A binder has to solve two chemical problems on this patch of a bacterial DUF1858 domain-containing protein. Its helices expose methionines and valines, greasy side chains that favor nonpolar company, while the neighboring loops offer acidic groups and backbone that need partners if water is pushed aside. The binder here was a nanobody, and both chains are numbered sequentially, with no antibody numbering scheme.

Target sequence: MSEINITGDMTTGEVTTRWPKTKEVFSKHFGTGCFTCPAFGGEPISMACTMHSTDVNVFVGELIEAAKKN

Starting nanobody: QVQLQESGGGLVQAGGSLTLSCAVSGLISSTYADGWFRQAPGKEREFVAAIIWRGGTTYYTDSVKGRFTISRDNAKNTVFLQMNSLKPEDTAVYYCAAFVRNSRGSEYGNPFDLYWGQGTQVTVSS

Backbone model:
Amino acid sequence: MSEINITGDMTTGEVTTRWPKTKEVFSKHFGTGCFTCPAFGGEPISMACTMHSTDVNVFVGELIEAAKKN
Amino acid sequence: QVQLQESGGGLVQAGGSLTLSCAVSGLISSTYADGWFRQAPGKEREFVAAIIWRGGTTYYTDSVKGRFTISRDNAKNTVFLQMNSLKPEDTAVYYCAAFVRNSRGSEYGNPFDLYWGQGTQVTVSS
């Protein structure tokens, strides 16, 4: 019931829409400006991490913890 | 395997323009996106721009927005980086990259393997 399954293959848009608290993790690692980019939301999380030099495993772990706060 | 070959680098004065090209061959059907990264001396390789094959959505690092344009010729499997209003801080080796779906899928946390070209030098003099 409380298990959250977020993977690097999911898109940034589907994760932030389904679990709005995950936006805090995106702001922390990518900056608040990322949400104003017209292209935001269409890319896989793993690709976003590569573009921002962020460890995919660390980032996904933080997303899962943030998603539990919804 | 995907193979990538860059061309178009060179020396240019500040304010000038260059177009980089990257010919992509090999396992093309699994490629999700192409991109450009750069590495200045003493610095880590950094993302510059990417283009998604389906739909053509583009992404840029903040420092190049409005100056660089990535595009792709699907018929020739060639990706381009148009670099305008060049600055000395753009000096770097530019690498073409391909994001290629691996057969292991999302259970490994990163569904893409990155393939790299050999790099092409861009030098912007002040």
């Amino acid at each position: 019931m409380s298990e959250i399954n977020i993977t690097g293959d999911m898109t940034t848009g589907e994760v932030t829409t389904r679990w709005p608290k995950t936006k805090e993790v995106f702001s922390k690692h990518f900056g608040t400006g990322c949400f104003t980019c017209p292209a935001f939301g269409g890319e896989p999380i793993s690709m976003a991490c590569t573009m921002h030099s962020t460890d995919v495993n660390v980032f996904v772990g933080e997303l899962i913890e943030a998603a539990k706060k919804n | 395997q995907v193979q990538l070959q860059e061309s178009g680098g060179g020396l240019v004065q500040a304010g000038g323009s260059l177009t980089l090209s990257c010919a992509v061959s090999g396992l093309i059907s699994s490629t999700y996106a192409d991109g450009w990264f750069r590495q200045a001396p003493g610095k880590e390789r950094e993302f510059v721009a990417a283009i998604i094959w389906r739909g053509g959505t583009t992404y840029y690092t903040d420092s190049v927005k409005g100056r660089f344009t990535i595009s792709r010729d699907n018929a020739k499997n060639t990706v381009f980086l148009q670099m305008n209003s060049l600055k000395p801080e753009d000096t770097a080796v530019y690498y073409c990259a391909a994001f290629v779906r691996n057969s292991r899928g999302s259970e490994y946390g990163n569904p893409f393997d990155l393939y790299w070209g050999q790099g092409t030098q861009v030098t912007v003099s002040s």

Every structure and outcome below was computed, and no affinity was measured.

In the starting model, the nanobody's Y32, A33, I52 and F99 surrounded the target's M47, while framework residues F37 and F47 met T50 and M51, respectively. Y59 in CDR2 lay against the target's A39, E43 and M51, and CDR3 reached P44, S46, G8 and D9. A script chose the mutations, applying each round to the best design so far, the incumbent.

Round 1 paired T57F in CDR2 with S106G in CDR3, and predicted binding went down. T57 had only grazed the target's A39, while S106 had rested against D9. The variant could not be placed with confidence, so added bulk and a looser loop both remained suspects.

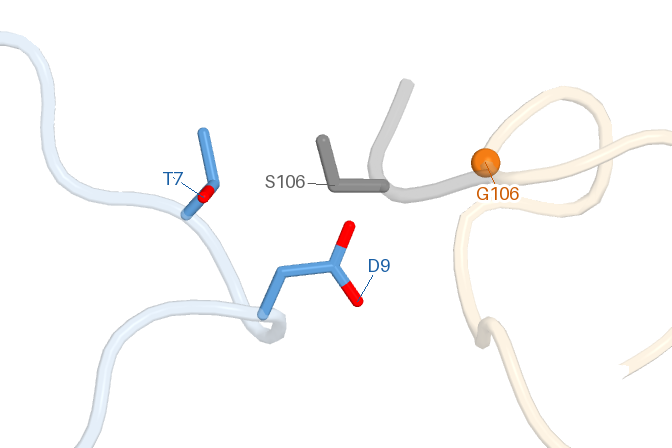
S106G near the target's T7 and D9, with the old side chain gray, the new one orange and target residues blue, as in all the close-ups. In every panel, a dashed line is a polar contact in that particular model; only those that persist from model to model count as bonds in the text.

In round 2, F99Q in CDR3 was predicted to reduce affinity. The phenylalanine had covered the target's M47 and T50, and the glutamine variant had no reliable pose. A flexible polar amide was probably a poor substitute for a ring beside methionine.

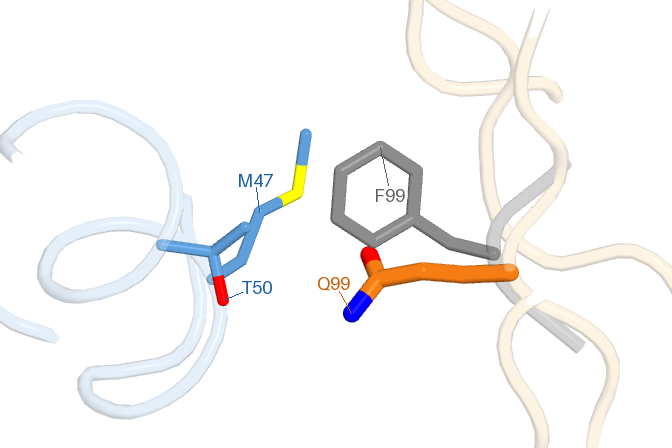
F99Q laid onto the earlier design's pose, with the target's M47 and T50.

T57W, in round 3, was unfavorable for predicted binding. Threonine's light touch on the target's A39 gave way to an uncertain pose. Both aromatics tried here had now appeared in losing variants, suggesting that a large ring did not suit this edge.

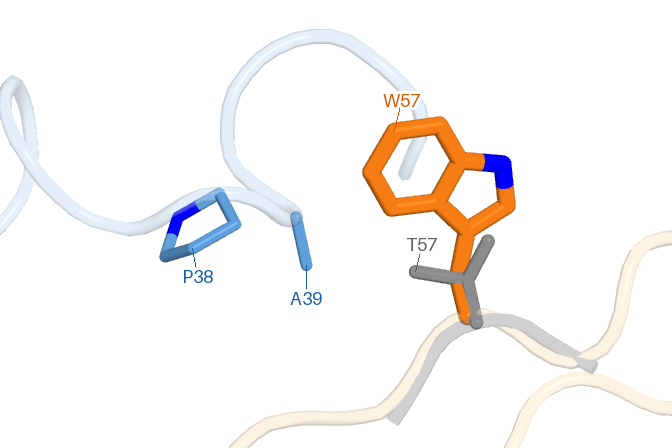
T57W beside the target's P38 and A39.

Carrying Y32H in CDR1, the round 4 nanobody was expected to bind more weakly than the incumbent. Tyrosine had spanned the target's P44 and M47, and histidine yielded no trustworthy model. Its smaller, more polar ring may have covered that nonpolar pair less well.

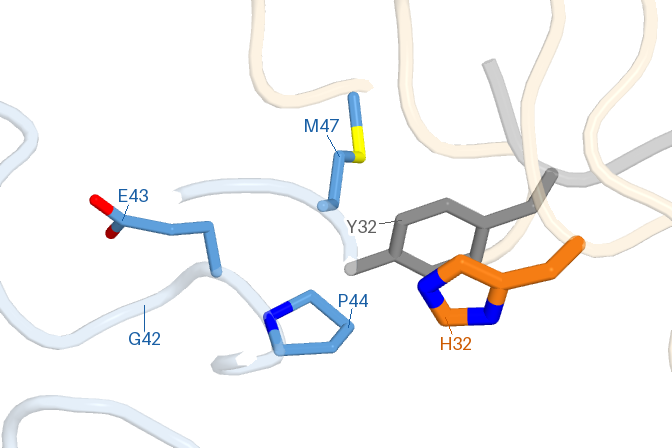
Y32H with the target's G42, E43, P44 and M47.

Round 5 brought G109N in CDR3, and predicted binding rose sharply. Glycine had merely brushed the target's G8 and V56. Asparagine hydrogen-bonded to the G8 backbone and nestled against V56 and V60, apparently satisfying a polar loop and covering a helix with one short side chain. This variant became the incumbent.

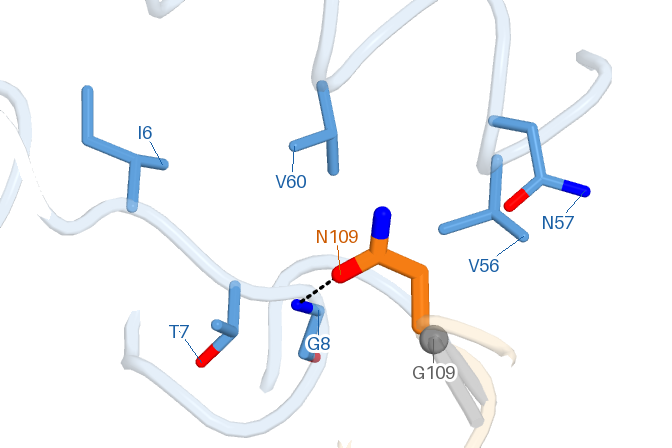
G109N among the target's T7, G8, V56, N57 and V60.

F112W in CDR3, the round 6 mutation, cut predicted affinity heavily. Phenylalanine had sat against the target's P44, whereas tryptophan left the pose unresolved. Aromatic rings often stack well on proline, so the likelier trouble was the size or shape of the indole.

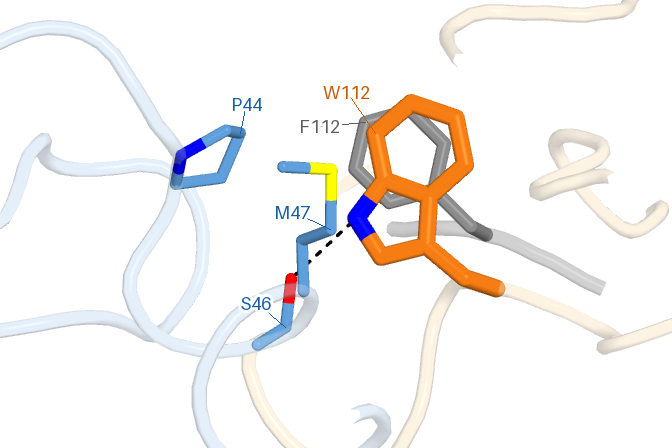
F112W near the target's P44, S46 and M47.

In round 7, Y108T in CDR3 was about neutral for predicted binding. Tyrosine had made only glancing contact with the target's N57, and threonine made no lasting contact, so the ring seemed dispensable. The incumbent stayed.

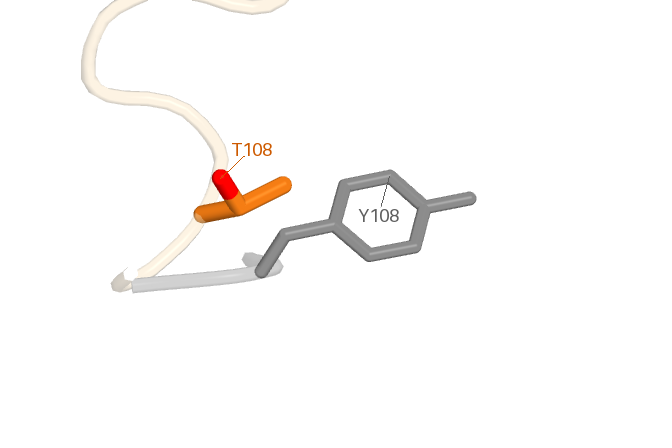
Y108T, with no target residue close enough to be drawn.

With F99W and Y108T together in round 8, the modelled interaction was stronger than the incumbent's. W99 covered the target's M47 and T50, as phenylalanine had, and T108 traded tyrosine's faint contact with N57 for faint ones with T7 and G8. Since Y108T alone had been neutral, the gain probably came from the broader ring at 99, although cooperation was possible. Both mutations were carried forward.

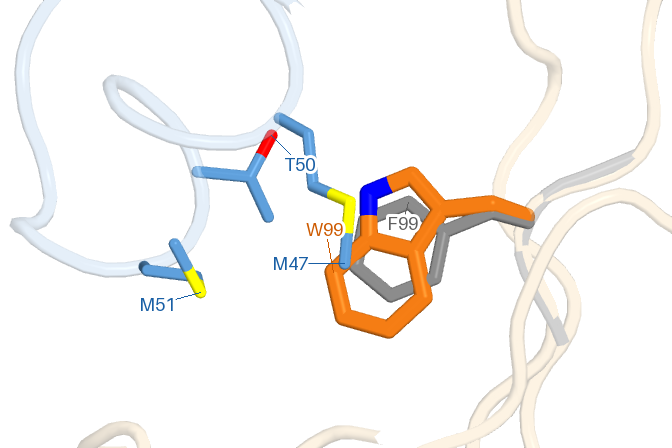
F99W with the target's M47, T50 and M51.

Round 9 tried Y59A in CDR2, and predicted binding fell steeply. Tyrosine had lain against the target's A39, E43 and M51, hydrogen-bonding to the backbones of A39 and E43 and to the E43 side chain. Alanine kept only the M51 contact. The loss likely reflected tyrosine's double role, with a ring for packing and a hydroxyl for the loop's polar groups.

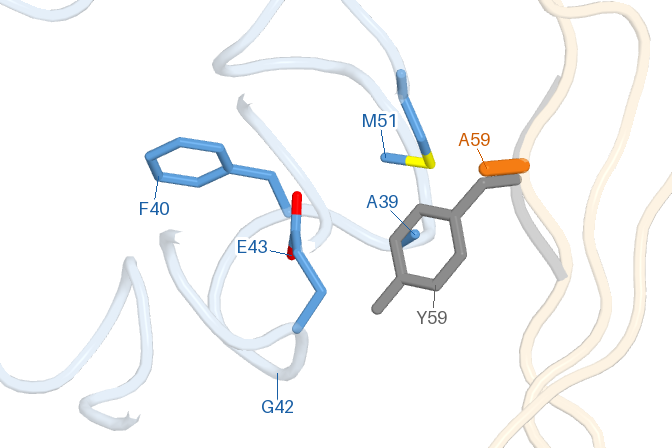
Y59A with the target's A39, F40, G42, E43 and M51.

Y32R, in round 10, was computed to be strongly affinity-reducing. Arginine still reached the target's P44 but gave up tyrosine's contact with M47. Elsewhere, the nanobody's N109 lost its hydrogen bond to G8, while N110 settled against V56. As with histidine, a more polar replacement seemed ill suited to the proline and methionine surface.

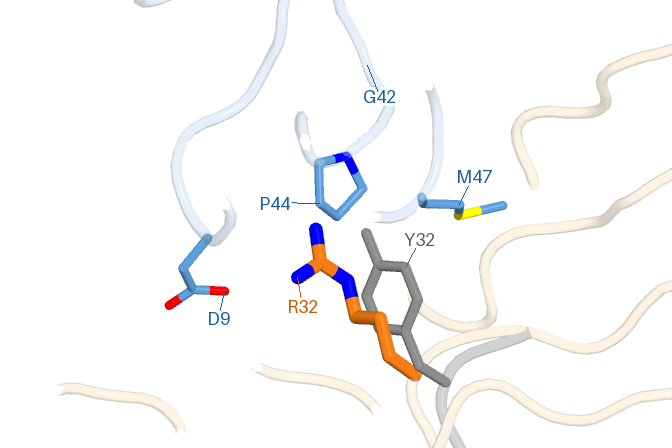
Y32R with the target's D9, G42, P44 and M47.

W99Y, in round 11, was highly unfavorable for predicted binding. Tryptophan had covered the target's M47 and T50, and the tyrosine variant could not be positioned reliably. Phenylalanine had been workable here, so a smaller ring was unlikely to be the whole explanation. The hydroxyl may have been buried without a partner.

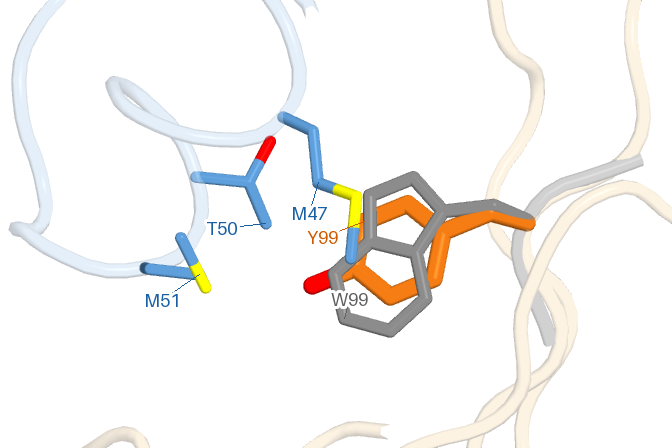
W99Y laid onto the earlier design's pose, with the target's M47, T50 and M51.

Carrying E107R in CDR3, the round 12 nanobody was predicted to bind more tightly and became the incumbent. Glutamate had made no consistent target contact. R107 hydrogen-bonded to the target's D9 through its own backbone, and neighboring T108 gained backbone bonds to the D9 side chain and to the main chain of G8 and D9. The nanobody's R101, meanwhile, lost its salt bridge with D9. Removing a negative charge near that aspartate may have let the two loops close up, as the arginine showed no salt bridge of its own.

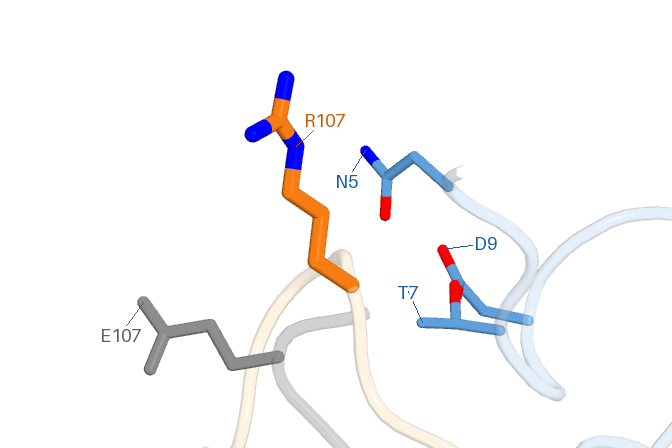
E107R near the target's N5, T7 and D9.

Round 13 combined T58V and Y59A in CDR2, and predicted binding dropped. Valine skimmed the target's A39 just as threonine had, while alanine again kept only M51 and lost the bonds to A39 and E43. Round 9 pointed to Y59A as the likely cause. The drop was smaller this time, but the incumbent had changed too, so valine could not be credited.

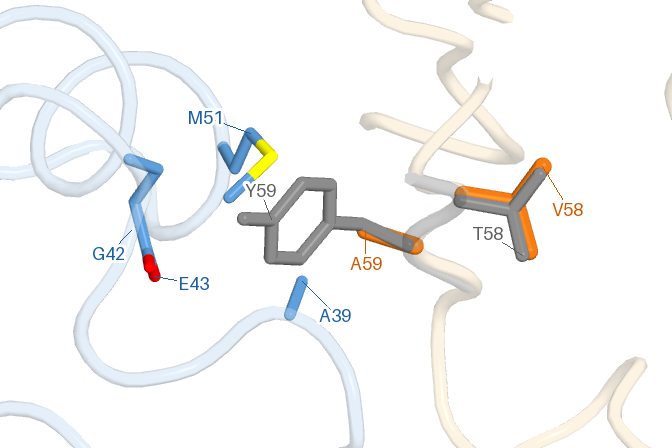
T58V and Y59A with the target's A39, G42, E43 and M51.

In round 14, T108W lowered predicted affinity. Tryptophan added contact with the target's T7 and preserved the main-chain pairing with G8 and D9, but the backbones of both 107 and 108 lost their bonds to the D9 side chain. Tyrosine had been tolerated here before those bonds formed, so bulk may have mattered only once the loops were close.

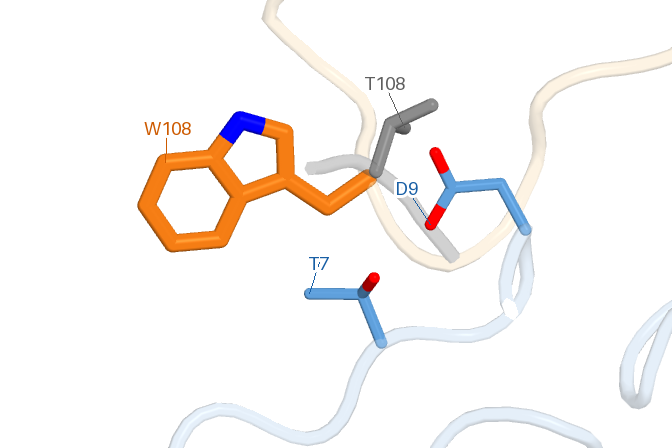
T108W beside the target's T7 and D9.

N110G in CDR3, tested in round 15, was very unfavorable for predicted binding. Asparagine had hardly met the target's V56, and glycine made similarly faint contact with S46 and V56. Nearby, however, R107 lost its bond to D9, and T108 lost its main-chain pairing with G8 and D9. N110 probably helped hold CDR3 in shape, a job that flexible glycine would do poorly.

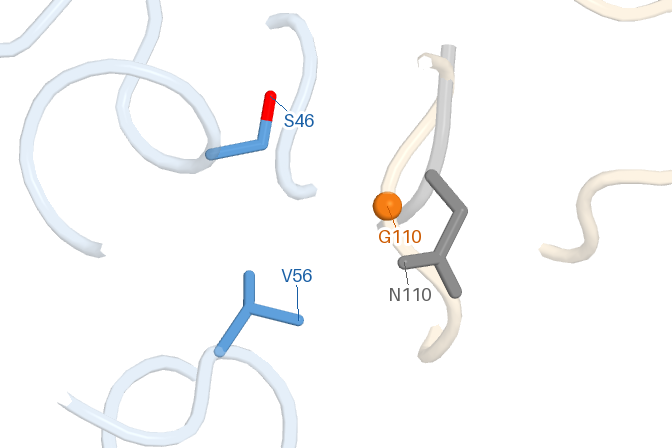
N110G with the target's S46 and V56.

With T57I and N109G in round 16, the modelled interaction was far weaker than the incumbent's. T57 had by then been resting against the target's A39, whereas isoleucine only brushed A39 and G42. G109 bonded to G8 through its backbone but lacked asparagine's contacts with V56 and V60 and its hydrogen bond to N57. N110 moved against V56, while R107's bond and T108's main-chain pairing disappeared. Undoing round 5 plausibly did much of the damage, though isoleucine's share was not isolated.

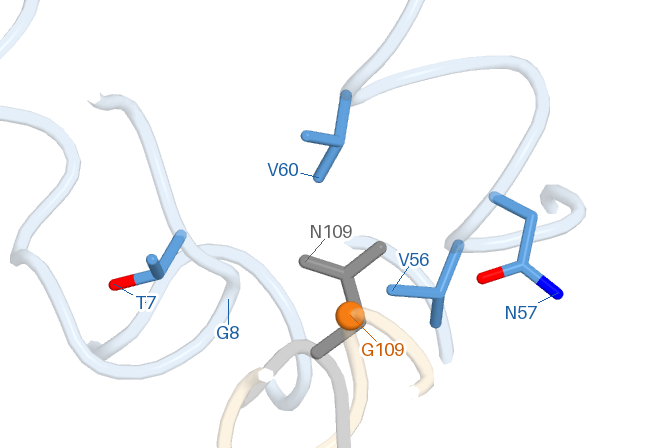
N109G with the target's T7, G8, V56, N57 and V60.

Round 17 joined Y32R to A33Q in CDR1, and predicted binding went far down. Both original residues had touched the target's M47, with Y32 also covering P44, and the variant had no dependable pose. Y32R had already been costly alone, so glutamine's contribution remained unknown.

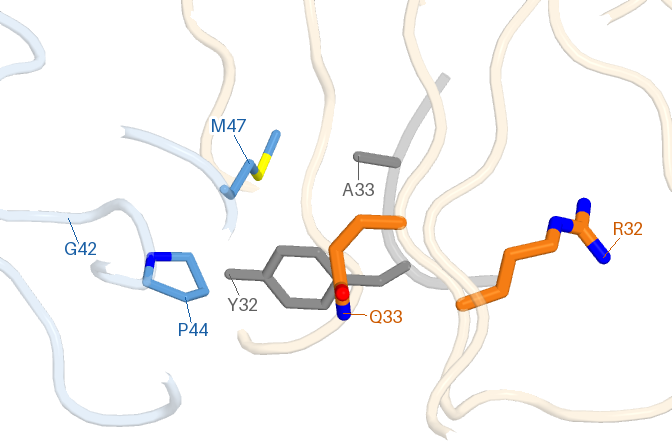
Y32R and A33Q with the target's G42, P44 and M47.

The best design overall was the one from round 12, carrying F99W, E107R, Y108T and G109N. Its interface was modelled with confidence, and its predicted binding was far better than the starting nanobody's.

Final nanobody: QVQLQESGGGLVQAGGSLTLSCAVSGLISSTYADGWFRQAPGKEREFVAAIIWRGGTTYYTDSVKGRFTISRDNAKNTVFLQMNSLKPEDTAVYYCAAWVRNSRGSRTNNPFDLYWGQGTQVTVSS

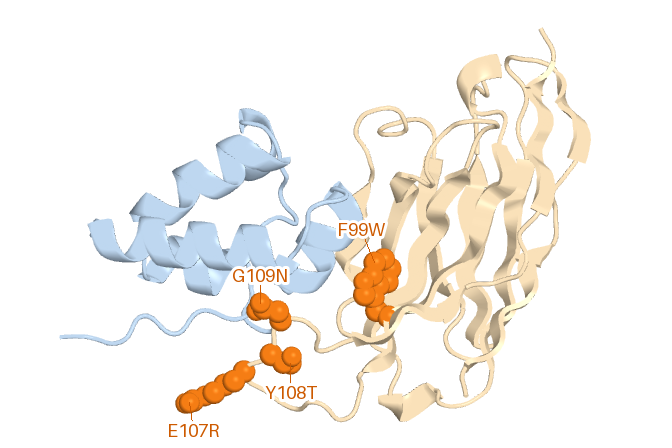
The final complex, with the target pale blue, the nanobody pale orange and the side chains that differ from the start as orange spheres.

On the target's P44, M47 and T50, the predictions favored specific aromatics from the binder: tyrosine at 32, tryptophan ahead of phenylalanine at 99, and phenylalanine at 112. A33, F37, F47 and I52 completed the nonpolar face, though none was tested alone. Beside the target's A39 and E43, they favored tyrosine at 59, able both to pack and to hydrogen-bond.

Along the target's G8 and D9, they favored a CDR3 able to bring its backbone close, with arginine over glutamate at 107, a compact threonine at 108, asparagine at 109 to bridge to V56, N57 and V60, and asparagine at 110 as likely support. They argued against histidine or arginine at 32, glutamine or tyrosine at 99, large rings at 57, alanine at 59, tryptophan at 108 or 112, and glycine at 109 or 110.